Student: The target is the hydrogenase maturation factor HypA from Actinomycetota: MHELAVTESIASICLKHAEQNGAHRIVRVNIKLGEMAGIVDHYVSFYWDMVTKDTVAEGAQLNFIKIPIRAFCPHCNKEFAVKEFDLICPECCKGDGELVSGREFLVESIEIE

The starting nanobody, numbered sequentially along its chain, is: QVQLVESGGGLAKPGGSLRLSCVATGTISGNYYIGWYRQAPGKDRELVAEINSRGSTKYADSVKGRFTISRDDAKNAVYLQMSDLKSEDTAVYYCNIQVNTGRGGIIDIEDYWGQGTRVTVSS

Predicted starting complex, target first:
Amino acid sequence: MHELAVTESIASICLKHAEQNGAHRIVRVNIKLGEMAGIVDHYVSFYWDMVTKDTVAEGAQLNFIKIPIRAFCPHCNKEFAVKEFDLICPECCKGDGELVSGREFLVESIEIE
Amino acid sequence: QVQLVESGGGLAKPGGSLRLSCVATGTISGNYYIGWYRQAPGKDRELVAEINSRGSTKYADSVKGRFTISRDDAKNAVYLQMSDLKSEDTAVYYCNIQVNTGRGGIIDIEDYWGQGTRVTVSS
Repeated sequence: MHELAVTESIASICLKHAEQNGAHRIVRVNIKLGEMAGIVDHYVSFYWDMVTKDTVAEGAQLNFIKIPIRAFCPHCNKEFAVKEFDLICPECCKGDGELVSGREFLVESIEIE
Repeated sequence: QVQLVESGGGLAKPGGSLRLSCVATGTISGNYYIGWYRQAPGKDRELVAEINSRGSTKYADSVKGRFTISRDDAKNAVYLQMSDLKSEDTAVYYCNIQVNTGRGGIIDIEDYWGQGTRVTVSS
């Protein structure tokens, strides 16, 4: 259900921008997907043809660009890689990490004919 | 980079009217869609109305005939005139702009959101 709703949203964005540009078909959709977005790319791909049936987006190749989780420690003034969704800074051991990336879920581009 | 500032939300009675405003700042290079989405508690965000850079409009079926979107290019603003408000229109309303640039069959899409303005319709 969650992935169905997000698949519908992505498809809507793709279709309107393809329409604005006079596309006959969408060949590929490039999607930024953060590790912390809570979205399973396989399920989005699973729902795609059902959601886009009889549209210019049906059959498009979905390309997921995975974005790792990174955070900024305001105490150490450094970015660090987040492991296991833990915002504790590895240098000062305080849990004050501020998320920098990893929550993305958006269409970056579409490739059209 | 584009920044969006919404205003005009508030309380209304059923049958009443509100006018939402969204002012965009920054540089917009390319074609775009700008408009309004809304999200009620526990529900998915949905398109309400949008207008593109050529003036073409689209409305959700639930608001057709009651809501009108318009644009003021001199102010870089878009407006949503809401009339005949219903309790079902209660939601946080978000301004959104989606800017696209195309080259060689590739369309890049940049997506910007406002912070939202609350609309409550109750007796």

Tutor: Every structure and binding outcome here is computed rather than measured.

Student: In which direction does Y32A/I107E move binding?

Tutor: Neither way, by prediction. In the starting design, the backbone of Y32 in CDR1 hydrogen-bonds to target Q20, while I107 in CDR3 packs against target N21, I110 and I112 and pairs its backbone with I110. Neither new residue keeps a steady contact, and the nanobody sits in a different pose, so the tie does not show that the original pose tolerates them. The baseline stays.

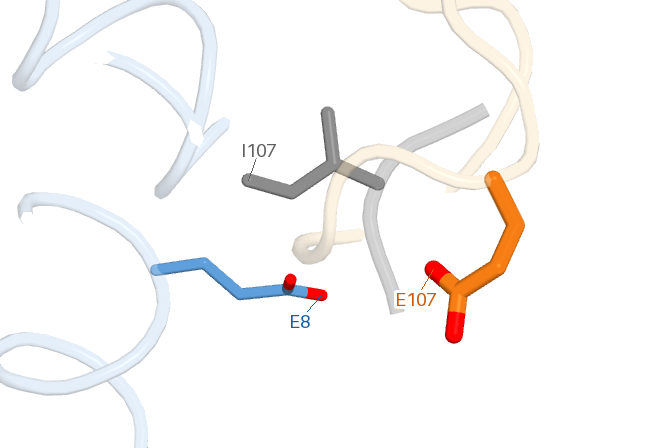
I107E near target E8, with the old binder laid onto the new pose; old side chains are gray, new ones orange and target residues blue. Each close-up shows one of several predicted models, with close polar atoms joined by dashes; only those that persist from model to model count as bonds in the text.

Student: Would I107S hurt the binder's grip?

Tutor: Yes, it is predicted to weaken binding greatly, leaving no reliable pose. Serine is small and polar, so it probably cannot cover target I110 and I112 as isoleucine does.

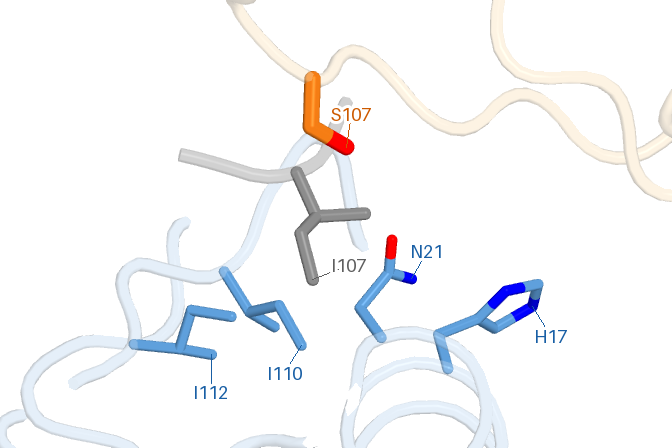
I107S laid onto the earlier pose, with target H17, N21, I110 and I112.

Student: Is I109Y likely to be harmful?

Tutor: Yes, very harmful by prediction, with no convincing complex. I109 in CDR3 rests against H17 on a target helix and V107 on a target strand, and its backbone bonds to target E108. A tyrosine ring may be too bulky for that space.

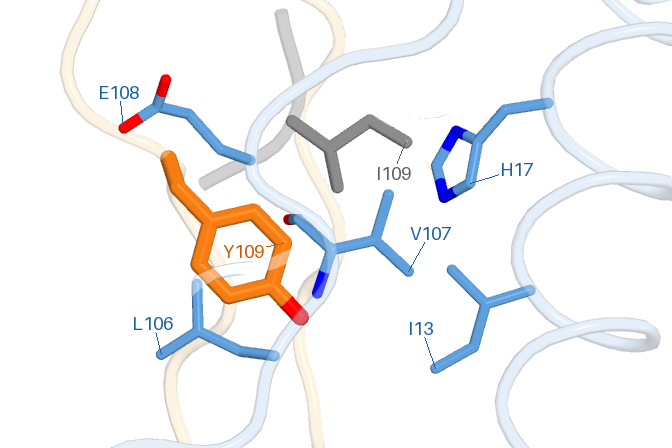
I109Y laid onto the earlier pose, with target I13, H17, L106, V107 and E108.

Student: Which way does binding go with G105F/I106F?

Tutor: Sharply downward in the prediction, and the pose becomes uncertain. In CDR3, G105 shares a backbone hydrogen bond with target I112, while I106 only grazes target S109, I110 and E111. Losing glycine's flexibility or adding two rings could disrupt the pairing with this strand, but neither substitution can be singled out.

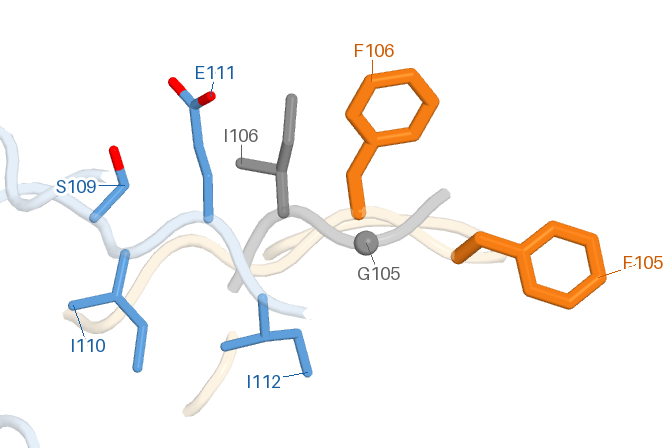
G105F/I106F laid onto the earlier pose, with target S109, I110, E111 and I112.

Student: Would I109V loosen the grip?

Tutor: Yes, predicted binding is weaker. Valine still packs against target H17 and V107 and keeps the backbone bond to E108, so the contacts do not explain the drop.

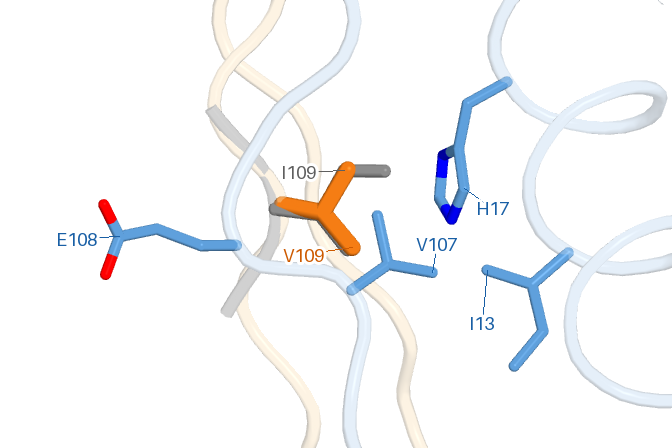
I109V with target I13, H17, V107 and E108.

Student: Is D108H likely to do harm?

Tutor: No, it is predicted to be neutral. D108 in CDR3 only brushes target E108 and S109, whereas histidine hydrogen-bonds to the first and packs against the second. The added contacts bring no clear gain, and the baseline is unchanged.

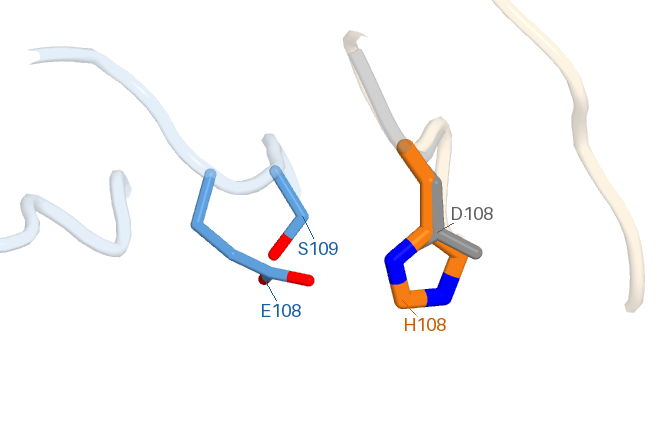
D108H with target E108 and S109.

Student: What is the direction for N31L/Y32V?

Tutor: Predicted binding deteriorates steeply, and no dependable pose emerges. Both CDR1 residues meet target Q20 in the baseline, N31 by packing and Y32 through its backbone. The pair may reshape the loop there, though their separate effects are unknown.

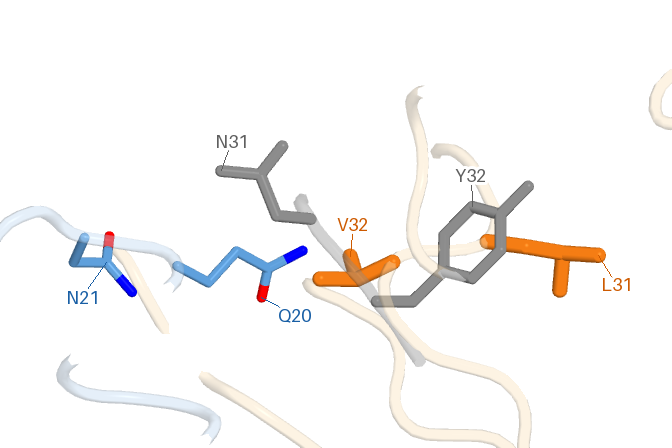
N31L/Y32V laid onto the earlier pose, with target Q20 and N21.

Student: Would E50K/S53N hurt the grip?

Tutor: Yes, severely, according to the prediction, which finds no trustworthy pose. In CDR2, E50 forms a salt bridge with target K16, and S53 scarcely reaches target Q20. Replacing that attraction with two facing positive charges is a plausible cause, but S53N may contribute.

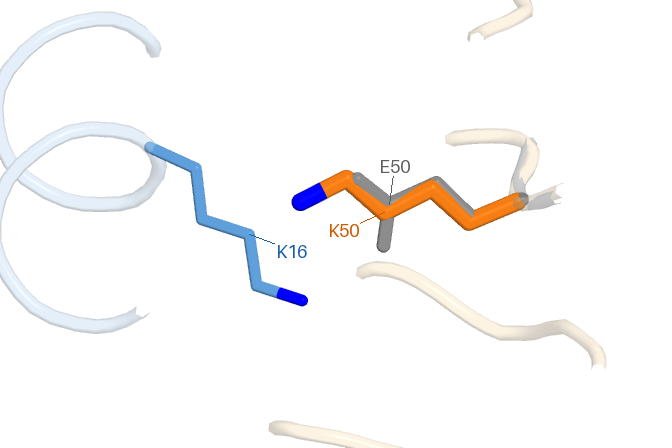
E50K laid onto the earlier pose, with target K16.

Student: Is I107V/D111T likely to be harmful?

Tutor: No, it is predicted to be beneficial, and it becomes the baseline. Valine keeps the packing against target N21, I110 and I112 and the backbone bond to I110. Further along CDR3, D111 has no steady contact, while threonine lightly touches target V107. Binder Q98 also loses its hydrogen bond to target K16. These shifts do not readily explain the gain, and neither substitution gets the credit alone.

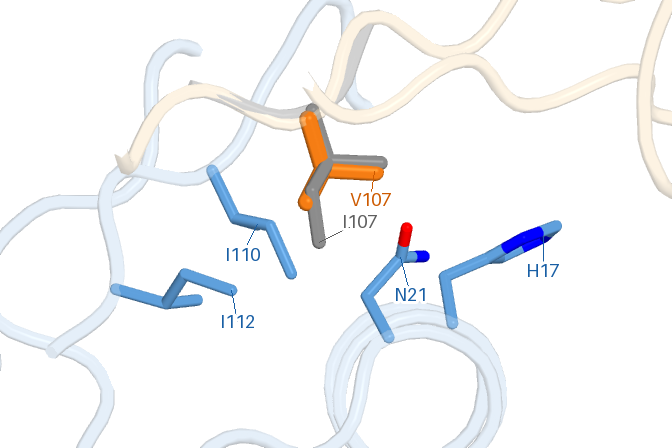
I107V with target H17, N21, I110 and I112.

Student: Which way does G102R move binding?

Tutor: Upward, as predicted binding improves. G102 in CDR3 hardly touches target N21. Arginine hydrogen-bonds to the N21 backbone and packs against both N21 and target I112. Its long side chain probably helps by reaching helix and strand together. G102R joins the baseline.

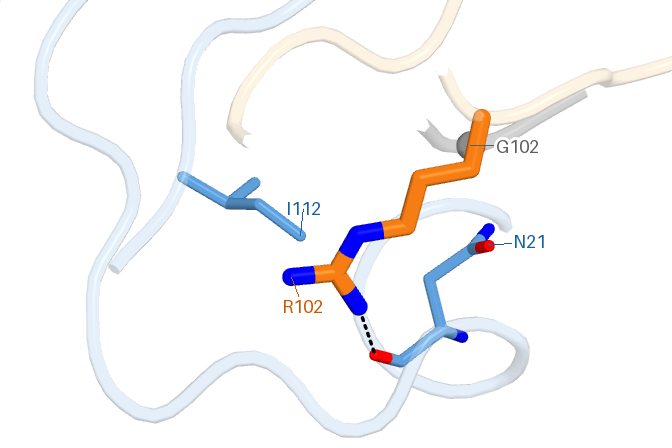
G102R with target N21 and I112.

Student: Would Y33R weaken the grip?

Tutor: Yes, the predicted loss is large. Y33 in CDR1 lies against target K16, H17 and Q20 and hydrogen-bonds to the K16 backbone. Arginine keeps only the packing against K16. It probably covers the helix less well than a flat ring, and it brings positive charge beside a lysine.

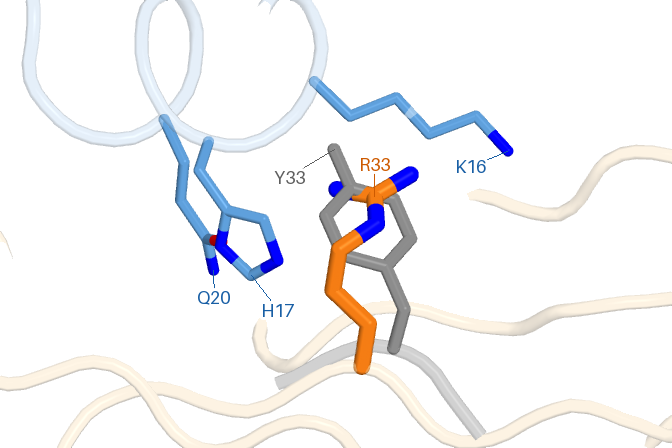
Y33R with target K16, H17 and Q20.

Student: Is Q98T/V107S likely to be harmful?

Tutor: Yes, it is predicted to be very damaging, with no credible pose. It replaces Q98 in CDR3, which hydrogen-bonds to target H17, and the binder valine that covers target I110 and I112. Serine at 107 is already costly on its own in the starting design, so it may suffice here, leaving the effect of Q98T unknown.

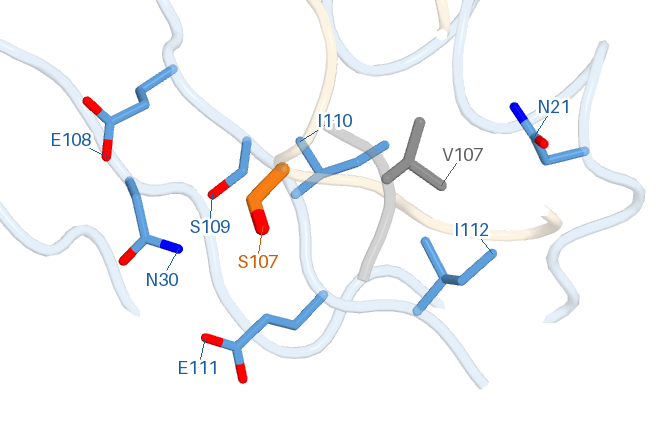
V107S laid onto the earlier pose, with target residues including N21, I110 and I112.

Student: In which direction does Q98D take binding?

Tutor: Downward, by prediction. The shorter aspartate gives up the hydrogen bond to target H17 and forms a salt bridge with target K16. Binder E50 already pairs with that lysine in the baseline, so a second acid may add less than the H17 bond provides.

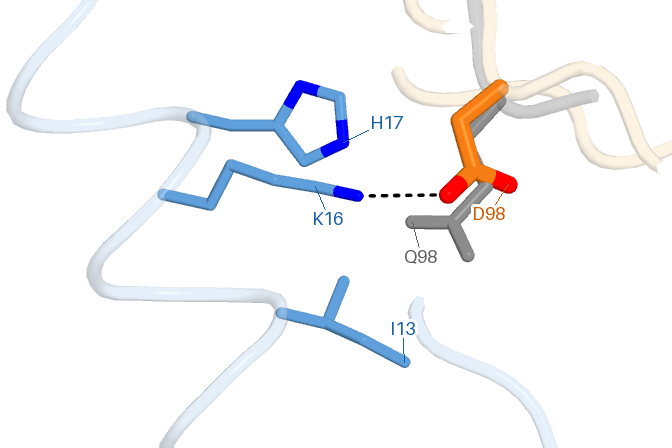
Q98D with target I13, K16 and H17.

Student: Would Y33F hurt the grip?

Tutor: No, it is predicted to improve it, and Y33F enters the baseline. Phenylalanine loses the hydrogen bond to the target K16 backbone but still packs against K16, H17 and Q20. Together with Y33R, this suggests that the ring is what matters. The hydroxyl's bond may not repay the cost of taking it out of water.

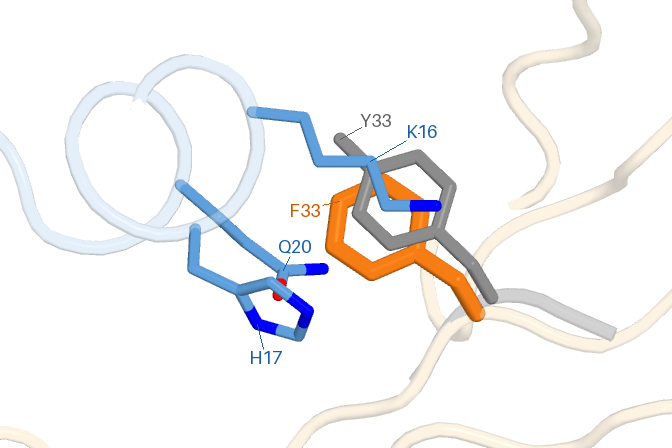
Y33F with target K16, H17 and Q20.

Student: Is I109V likely to be harmful on this baseline?

Tutor: No, here it is predicted to be neutral, and it is not carried forward. Valine keeps the packing against target H17 and the backbone bond to E108, but loses contact with target V107. The contacts do not explain why it costs less than before. Its effect seems to depend on the rest of the binder.

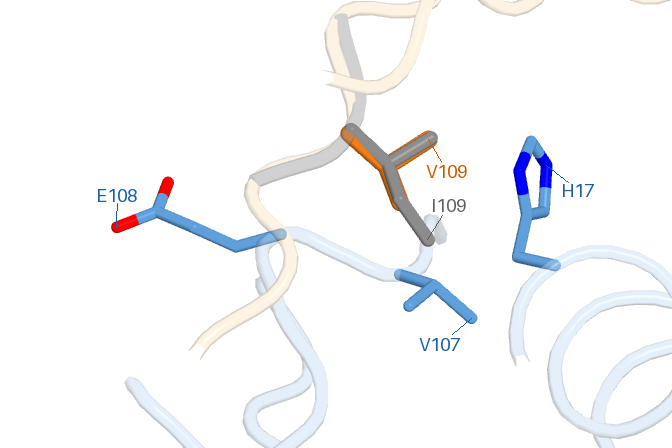
I109V with target H17, V107 and E108.

Student: Which way does R54L/D108R move binding?

Tutor: There is no clear predicted change, so the baseline stays. R54 in CDR2 hydrogen-bonds to the backbone of target Q20, and leucine makes no lasting contact. At binder position 108, arginine skims target E108 and S109 just as aspartate does. Both positions look permissive, although opposing effects could cancel.

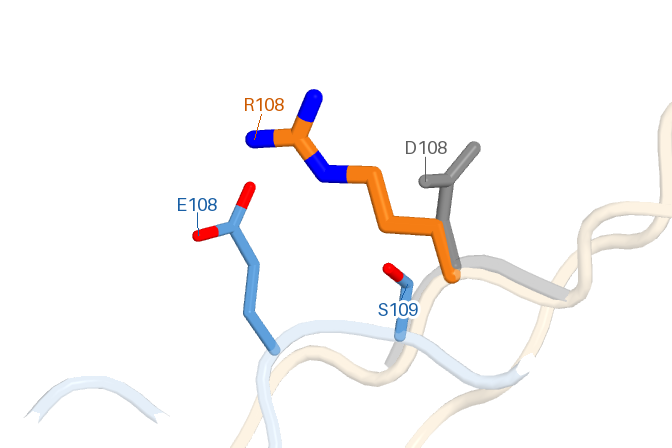
D108R with target E108 and S109.

Student: Which design is best overall?

Tutor: The one carrying Y33F/G102R/I107V/D111T. Its interface is modelled with confidence, and it is predicted to bind far better than the starting design: QVQLVESGGGLAKPGGSLRLSCVATGTISGNYFIGWYRQAPGKDRELVAEINSRGSTKYADSVKGRFTISRDDAKNAVYLQMSDLKSEDTAVYYCNIQVNTRRGGIVDIETYWGQGTRVTVSS

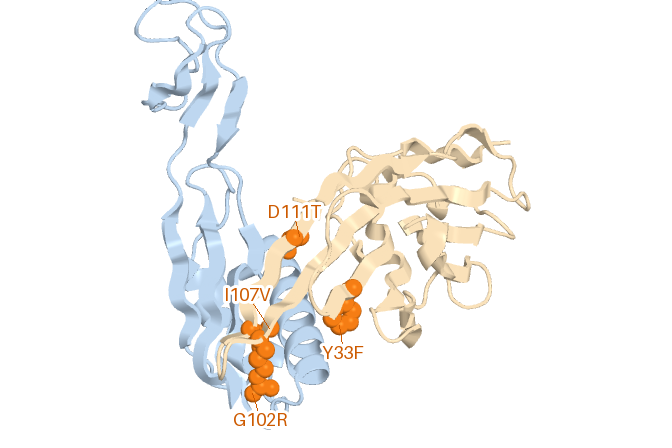
The final complex, with the target pale blue, the binder pale orange and side chains that differ from the start as orange spheres.

Student: What does this target want from a binder?

Tutor: The predictions favor gripping a helix and a strand together. On the helix, they favor an aromatic ring at binder position 33, preferably phenylalanine, across target K16, H17 and Q20. Around it, the best design keeps acidic E50 opposite target K16, N31 against Q20, and the amides of Q98 and N100 bonded to H17, with N100 also reaching Q20 and N21.

Along the strand, binder G105, V107 and I109 pair their backbones with target I112, I110 and E108, respectively. The predictions favor branched hydrophobic side chains, valine or isoleucine at binder 107 and most reliably isoleucine at 109, plus arginine at 102 to span target N21 and I112. Binder position 108 appears more forgiving.

They disfavor serine at binder 107, tyrosine at 109, arginine at 33 and aspartate at 98, as well as the pairs G105F/I106F, N31L/Y32V and E50K/S53N. An extra hydrogen bond or salt bridge does not guarantee better predicted binding, and preserving the nonpolar packing appears to matter more.